# Nanobody substitutions at a strand and helix surface of a URI domain protein

An exposed β-strand offers a binder backbone groups to pair with, but only if the incoming loop can also fit its side chains among their polar and nonpolar neighbours. This is the problem posed by the target, a putative endonuclease containing a URI domain, from Bacteroidota. Its site combines a strand bearing hydrophobic and acidic residues with a helical surface where lysines lie among nonpolar side chains.

Target sequence: MAELVDLSADRQARFKLLTMITVYAISNLKTNYIYVGMTSNLKERINRHNSGRERTTKPYLPFELIFSEVCNDRKEGRIKEKYWKSGIGKEKLKALRDSTK

Starting nanobody: QLQLVESGGGLVQPGGSLRLSCEASGFTFSKSNMGWYRQAPGKQRELVAVILKVGITFYADSVKGRFTISRDNAKNTVYLQMNSLRPEDTAIYYCAKSRHFSFNGVDDENNYWGKGTPVTVSS

Co-folded model of the target and the binder:
Amino acid sequence: MAELVDLSADRQARFKLLTMITVYAISNLKTNYIYVGMTSNLKERINRHNSGRERTTKPYLPFELIFSEVCNDRKEGRIKEKYWKSGIGKEKLKALRDSTK
Amino acid sequence: QLQLVESGGGLVQPGGSLRLSCEASGFTFSKSNMGWYRQAPGKQRELVAVILKVGITFYADSVKGRFTISRDNAKNTVYLQMNSLRPEDTAIYYCAKSRHFSFNGVDDENNYWGKGTPVTVSS
């Protein structure tokens, strides 16, 4: 039994969810490797990294998610991804990873 | 018996300041990353600020330049100094202990947080 009250707002929420972008950082905690990426489906992308289906990161598996930030669209995602790939952003991510050891 | 007890909330006018405190017990505070979240009525809880055990900080864009997170390991306490308060800062503020943090996303299931301290910014 489904409740479909306020269908207009529900459709807008589903559309926004489909267009949202997550900027994320994963780490192999055994080494100092950190990878920053963006995706529309975080759980699936993490599974691809850990199953060895991402060429760039395959040599460094397995991975743990250490940080994520949900953005409203690809434009905001690209800005945040650029920041977290920068020297300052990577330095903060290394500190976050090292705080889990 | 992990406990996080928030205090310092209240009613304040726009432009005012408040300092929130969170006393922690039941874990090794000096080895833990700490954060502040907030939840306005009818909205999802959102991450406001994080401070790592080594003192490095992260802030939500909405509070950068106005809020400062800090910690005192001798007192097992994390603070949130809130300046230039706005009506949209009205919320219940929660202290949190977590290994992972996500800005603008869903709550991290690994978080543990207190019962909150209410902050109302209104004329």

All structures, and all judgements of whether binding strengthens, weakens or holds steady, are computed rather than measured. The designs form a ranked series, each compared with the parent sequence, meaning the best design up to that point. Numbering is sequential along each chain and follows no antibody scheme. Substitutions are always in the nanobody, and target residues are identified as such.

In the starting model, CDR1 and CDR2 meet the target's helices, while CDR3 runs along the strand spanning target E64 to V70.

## N104L

The CDR3 substitution N104L is expected to reduce affinity. In the parent sequence, N104 rests against target V70 at the end of the strand. Leucine might seem a natural partner for valine, but the design cannot be placed reliably on the target, so its contacts offer no explanation. The parent sequence is kept.

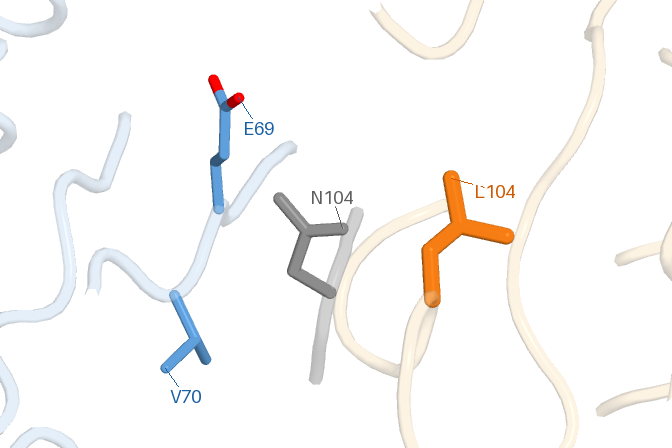
N104L is overlaid on the parent pose near target E69 and V70, with the old side chain in gray, the new one in orange and target residues in blue. Each close-up shows one of several predicted models, with close polar atoms joined by dashes; the text follows the consensus of the predictions, so the two can differ.

## N33W

A large reduction in affinity is expected from N33W, in CDR1. N33 forms a hydrogen bond with target S99 on the helical surface, whereas the tryptophan design has no well-defined binding mode. The indole is plausibly too bulky for a position occupied by a small amide, and the substitution is set aside.

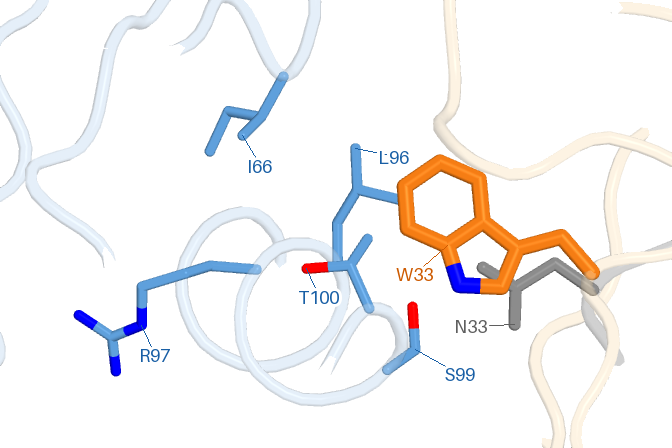
N33W is overlaid on the parent pose among target I66, L96, R97, S99 and T100.

## K53Y+F101T

Combining K53Y in CDR2 with F101T in CDR3 is expected to reduce affinity sharply. K53 lies against target S99 and hydrogen bonds to its backbone, while the F101 main chain pairs with that of target S68. The design thus alters both the helix-facing and strand-facing parts of the nanobody. Its bound arrangement is uncertain, the loss cannot be assigned to either substitution, and neither is retained.

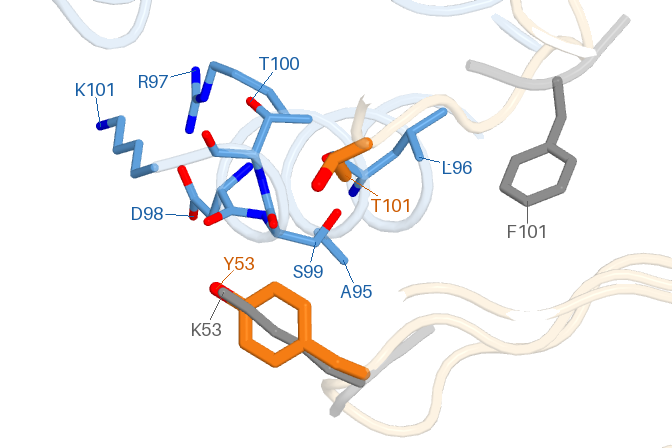
K53Y+F101T is overlaid on the parent pose, with target A95 through K101 drawn.

## S102G

With S102G in CDR3, affinity is expected to fall. The serine hydrogen bonds to target S68, and the glycine design yields no dependable complex. Removing the hydroxyl probably costs that interaction and may also loosen the loop in the middle of its paired stretch. Serine stays in the parent sequence.

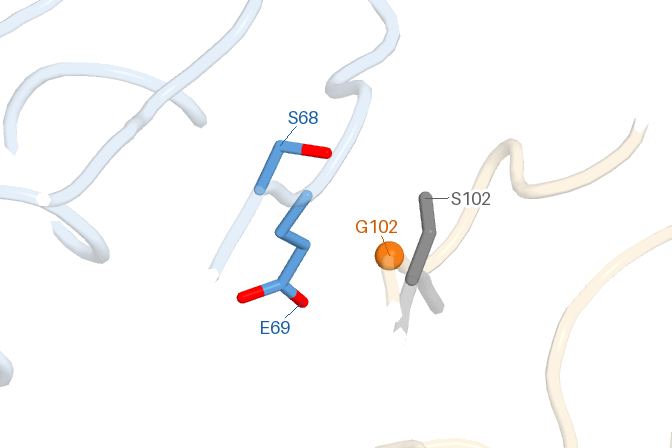
S102G is shown beside target S68 and E69.

## L52M

The CDR2 substitution L52M is expected to reduce affinity greatly. L52 sits on target A95 and L96, a nonpolar patch of helix. Methionine is also hydrophobic, but it is longer, unbranched and more flexible, so the patch may depend on the shape of leucine. No trustworthy model of the bound design is available to confirm this, and L52 is kept.

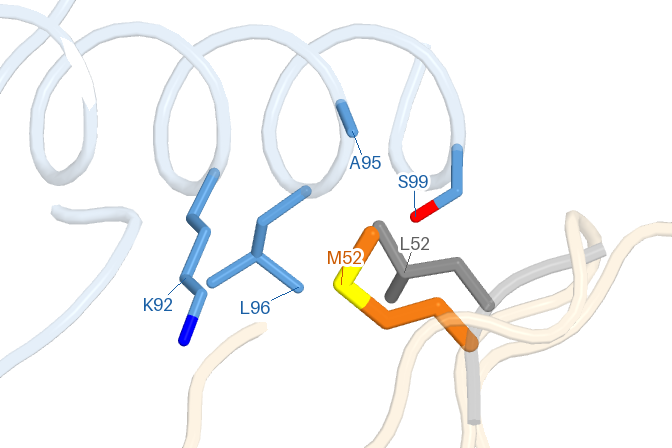
L52M is shown with target K92, A95, L96 and S99.

## F58I

Reduced affinity is expected for F58I, also in CDR2. The F58 ring contacts target W84 and K92, where a flat aromatic surface suits both the indole and the aliphatic part of the lysine. The shorter isoleucine may be unable to bridge them, although its placement is unresolved. The parent sequence is unchanged.

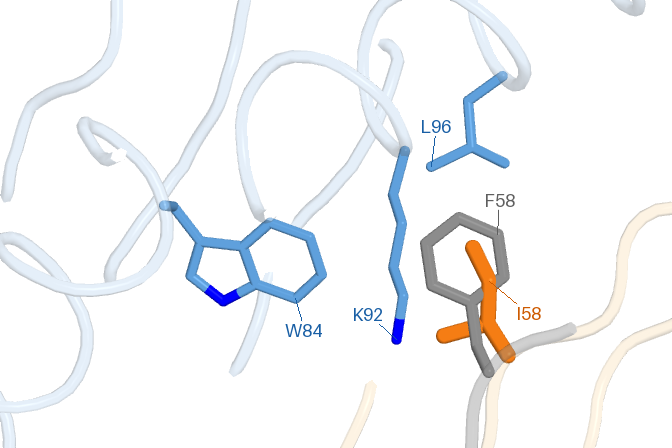
F58I is shown with target W84, K92 and L96.

## F103Y

F103Y adds a hydroxyl to a CDR3 ring and is expected to reduce affinity substantially. F103 lies against target F67 and E69, and its backbone hydrogen bonds to the backbones of target S68 and V70. The tyrosine design does not settle into a credible complex. One reading is that the space around the ring cannot accept extra size or an unsatisfied polar group. Phenylalanine remains.

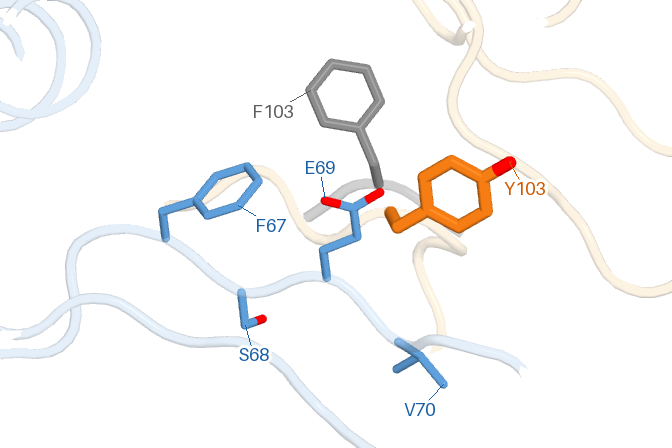
F103Y is shown along target F67, S68, E69 and V70.

## H100I+F101L

H100I+F101L changes adjacent CDR3 residues and is expected to enhance affinity greatly. H100 hydrogen bonds to the backbone of target L65, and I100 exchanges that bond for nonpolar contact with target I66. L101 preserves the main-chain pairing of F101 with target S68, extends it to target I66, and nestles against target F67 and L96.

Aliphatic side chains appear to let the loop lie more closely along the hydrophobic strand, with L101 also reaching the helix. The share of each substitution is unknown because they arrive together. This design becomes the parent sequence.

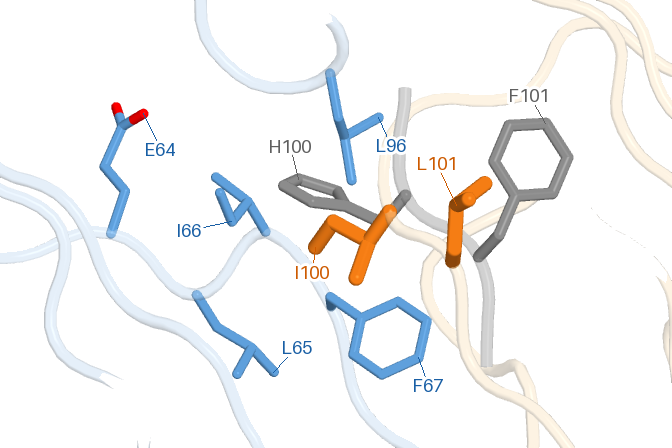
H100I+F101L is shown with target E64, L65, I66, F67 and L96.

## I100E+S102R

Introducing charges into CDR3 through I100E+S102R is expected to reduce affinity markedly. I100 contacts target I66, but E100 finds no stable partner. R102 only grazes target L65 and S68, without the hydrogen bond that serine makes to the latter. L101 also loses its backbone bond to target I66, suggesting that the pair disturbs the alignment of the loop as well as its side-chain contacts. Neither substitution is carried forward.

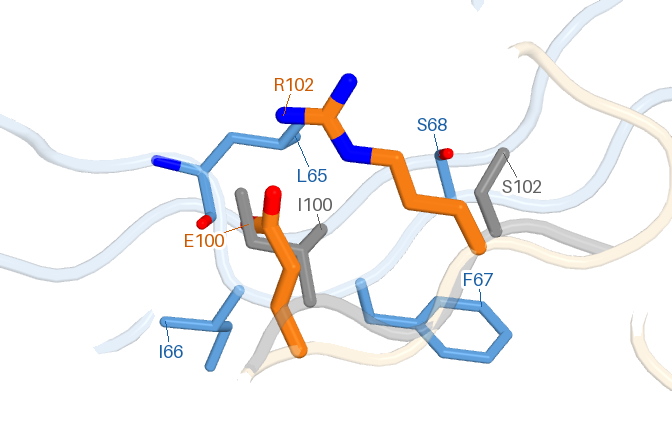
I100E+S102R is shown along target L65 through S68.

## F103W

For F103W, the expected outcome is a steep loss of affinity. The phenylalanine's contacts with target F67 and E69, and its main-chain pairing with the strand, give way to an indeterminate binding mode. Taken with F103Y, this suggests that the position has little room for a larger aromatic side chain. The parent sequence keeps F103.

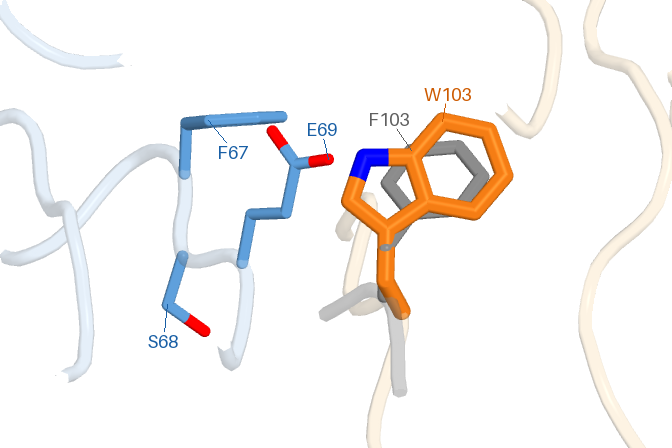
F103W is shown with target F67, S68 and E69.

## N104I

N104I is expected to reduce affinity strongly. In the current parent sequence, N104 both touches target V70 and hydrogen bonds to its backbone. The isoleucine design cannot be positioned with confidence. Its side chain has no hydrogen-bonding group, and β-branching restricts the backbone, so either property could contribute. As with N104L, a bulky aliphatic residue seems ill suited here and is not adopted.

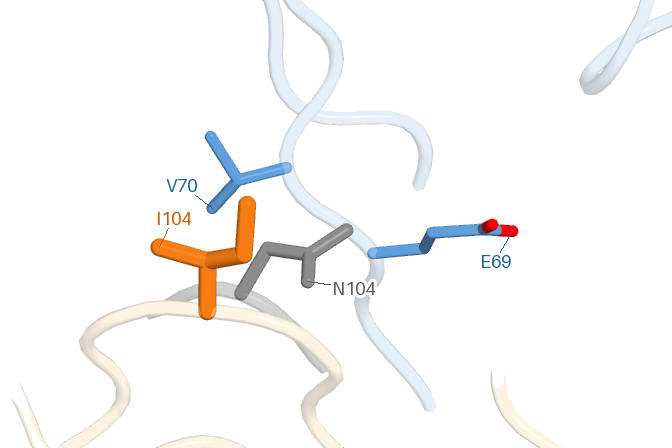
N104I is shown beside target E69 and V70.

## S102N

Enhanced affinity is expected from S102N. Serine and asparagine both hydrogen bond to target S68, so the contacts at this position do not explain the gain. The amide reaches slightly farther and may meet the target serine with better geometry. S102N joins H100I+F101L in the parent sequence.

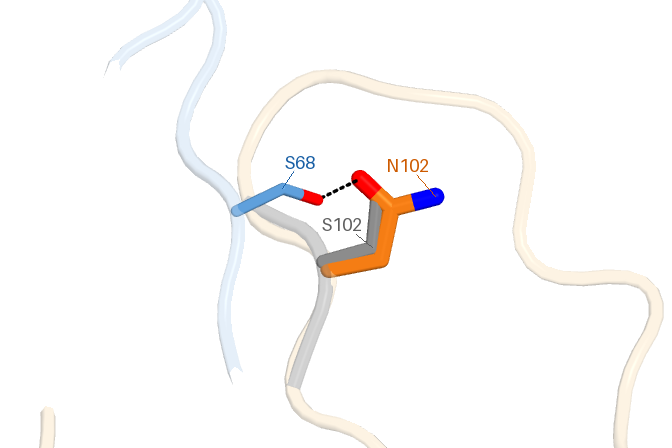
S102N is shown opposite target S68.

## I100T+N102L

Together, I100T and N102L are expected to reduce affinity by a wide margin. I100 now lies against both target L65 and I66, whereas the smaller, more polar T100 merely brushes target L65. L102 contacts target S68 but lacks the hydrogen bond of asparagine, and the backbone bond between L101 and target I66 disappears. This design alone cannot separate the two effects, and the parent sequence stands.

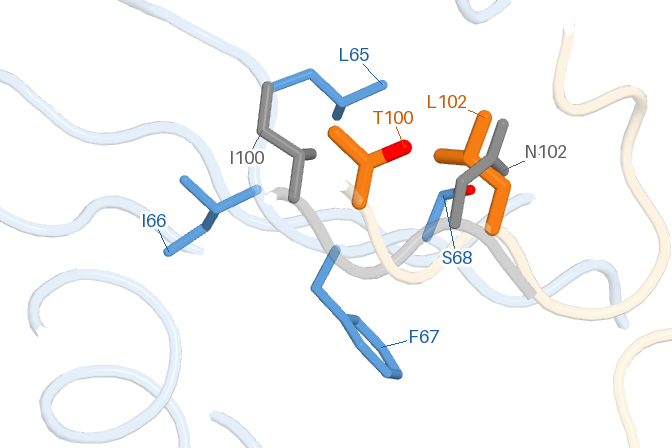
I100T+N102L is shown with target L65, I66, F67 and S68.

## N102L

On its own, N102L is expected to reduce affinity severely. The hydrogen bond to target S68 is replaced by glancing contact with target L65 and S68, and I100 loses its contact with target L65. Leucine at 102 is therefore sufficient for a large predicted loss without I100T, probably because this position needs a polar partner for the target serine. N102 is retained.

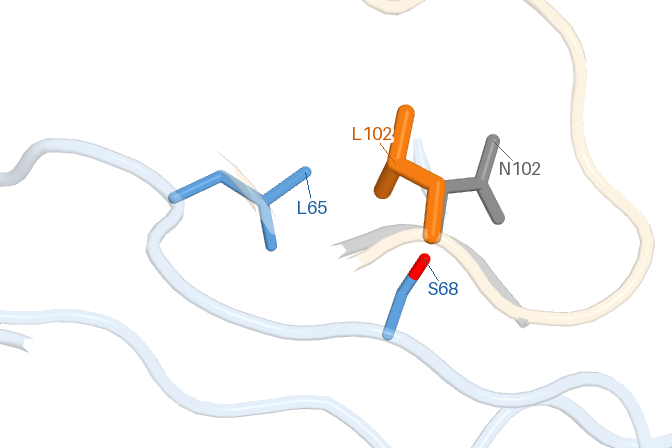
N102L is shown beside target L65 and S68.

## N104G

Removing a CDR3 side chain with N104G is expected to enhance affinity. G104 gives up the asparagine's hydrogen bond to the backbone of target V70 and keeps only marginal contact with that residue. Elsewhere, F58 gains contact with target F67.

The local contacts do not account for the improvement. Glycine, and to a lesser degree asparagine, can adopt backbone angles that are costly for leucine and especially isoleucine, so a conformational preference would fit all the residues tried here. N104G is carried into the parent sequence.

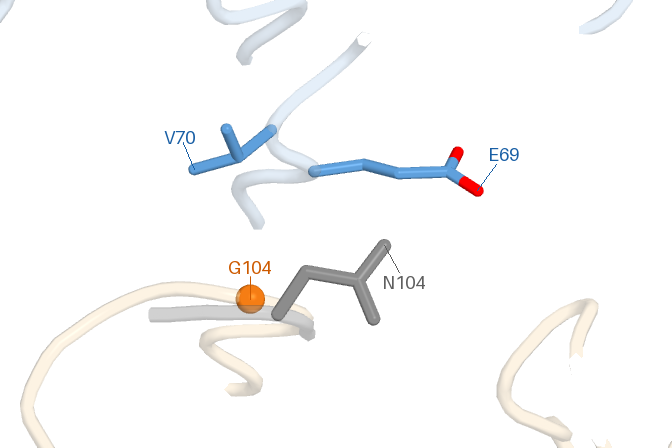
N104G is shown near target E69 and V70.

## V50F+N102S

V50F in CDR2, paired with the reversion N102S, is expected to cause a large drop in affinity. V50 has no persistent contact with the target, and F50 only skims target L96. S102 still hydrogen bonds to target S68. However, F58 loses contact with target F67 and L96, and I100 with target L65.

The earlier comparison at 102 suggests that serine contributes to the loss, and the added ring may crowd F58, but V50F is not tested alone. Both substitutions are set aside.

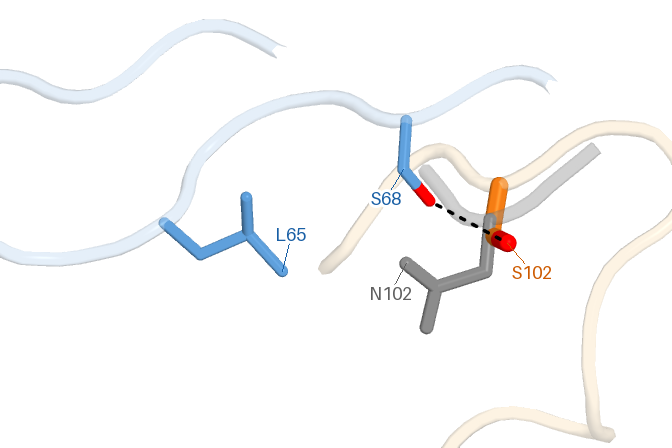
The N102S substitution is shown with target L65 and S68.

## R99S

R99S, in CDR3, is expected to reduce affinity. In the parent sequence, R99 forms a salt bridge with target E64 and leans on target T100. Serine loses the salt bridge and scarcely reaches target T100. The charge and length of arginine likely both matter where it spans strand and helix, and it is kept.

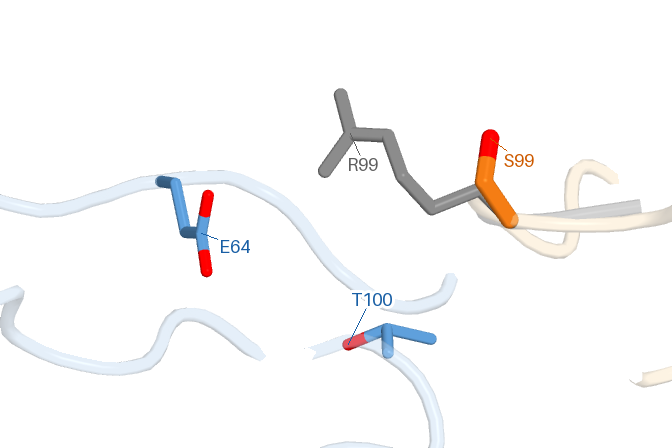
R99S is shown with target E64 and T100.

## I100Y+N102E

Much lower affinity is expected from I100Y+N102E. Where I100 fits against target L65 and I66, Y100 makes only faint contact with the former. E102 stays near target S68 without the asparagine's hydrogen bond, and F58 loses contact with target F67. Both new side chains may be too long for the closely paired loop, though their effects are not separated. The parent sequence is retained.

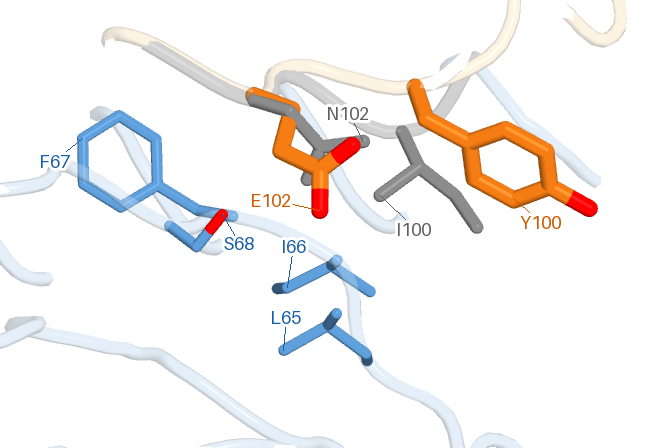
I100Y+N102E is shown along target L65 through S68.

## H100I+F101L+S102N+N104G

The best design of the series carries H100I+F101L+S102N+N104G, all in CDR3. Its interface is modelled with confidence, and the substitutions together are expected to enhance affinity greatly over the starting nanobody.

Final sequence: QLQLVESGGGLVQPGGSLRLSCEASGFTFSKSNMGWYRQAPGKQRELVAVILKVGITFYADSVKGRFTISRDNAKNTVYLQMNSLRPEDTAIYYCAKSRILNFGGVDDENNYWGKGTPVTVSS

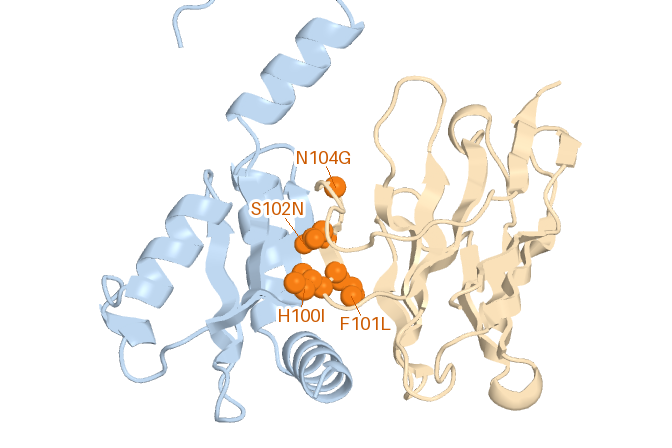
The whole final complex is shown with the target in pale blue, the nanobody in pale orange and the side chains that differ from the start as orange spheres.

The predictions favor a CDR3 that pairs with the target strand through the backbones of residues 101 and 103. Along that stretch they favor branched aliphatic residues at 100 and 101, supported as a pair, to cover target L65, I66, F67 and L96. Position 102 does best with a short polar partner for target S68, asparagine ahead of serine, and position 103 with phenylalanine against target F67 and E69. On either side, the preferred residues are arginine at 99, facing target E64, and glycine at 104.

On the helical surface, the models favor keeping the small polar N33 beside target S99, the branched L52 on target A95 and L96, and the aromatic F58 against target W84 and K92. They disfavor tryptophan at 33, methionine at 52, isoleucine at 58, serine at 99, glycine or leucine at 102, larger aromatics at 103 and bulky aliphatics at 104. Polar or charged replacements for I100, charged residues at 102 and phenylalanine at 50 are also predicted to fare poorly, as is K53Y+F101T, although that evidence comes only from combined substitutions.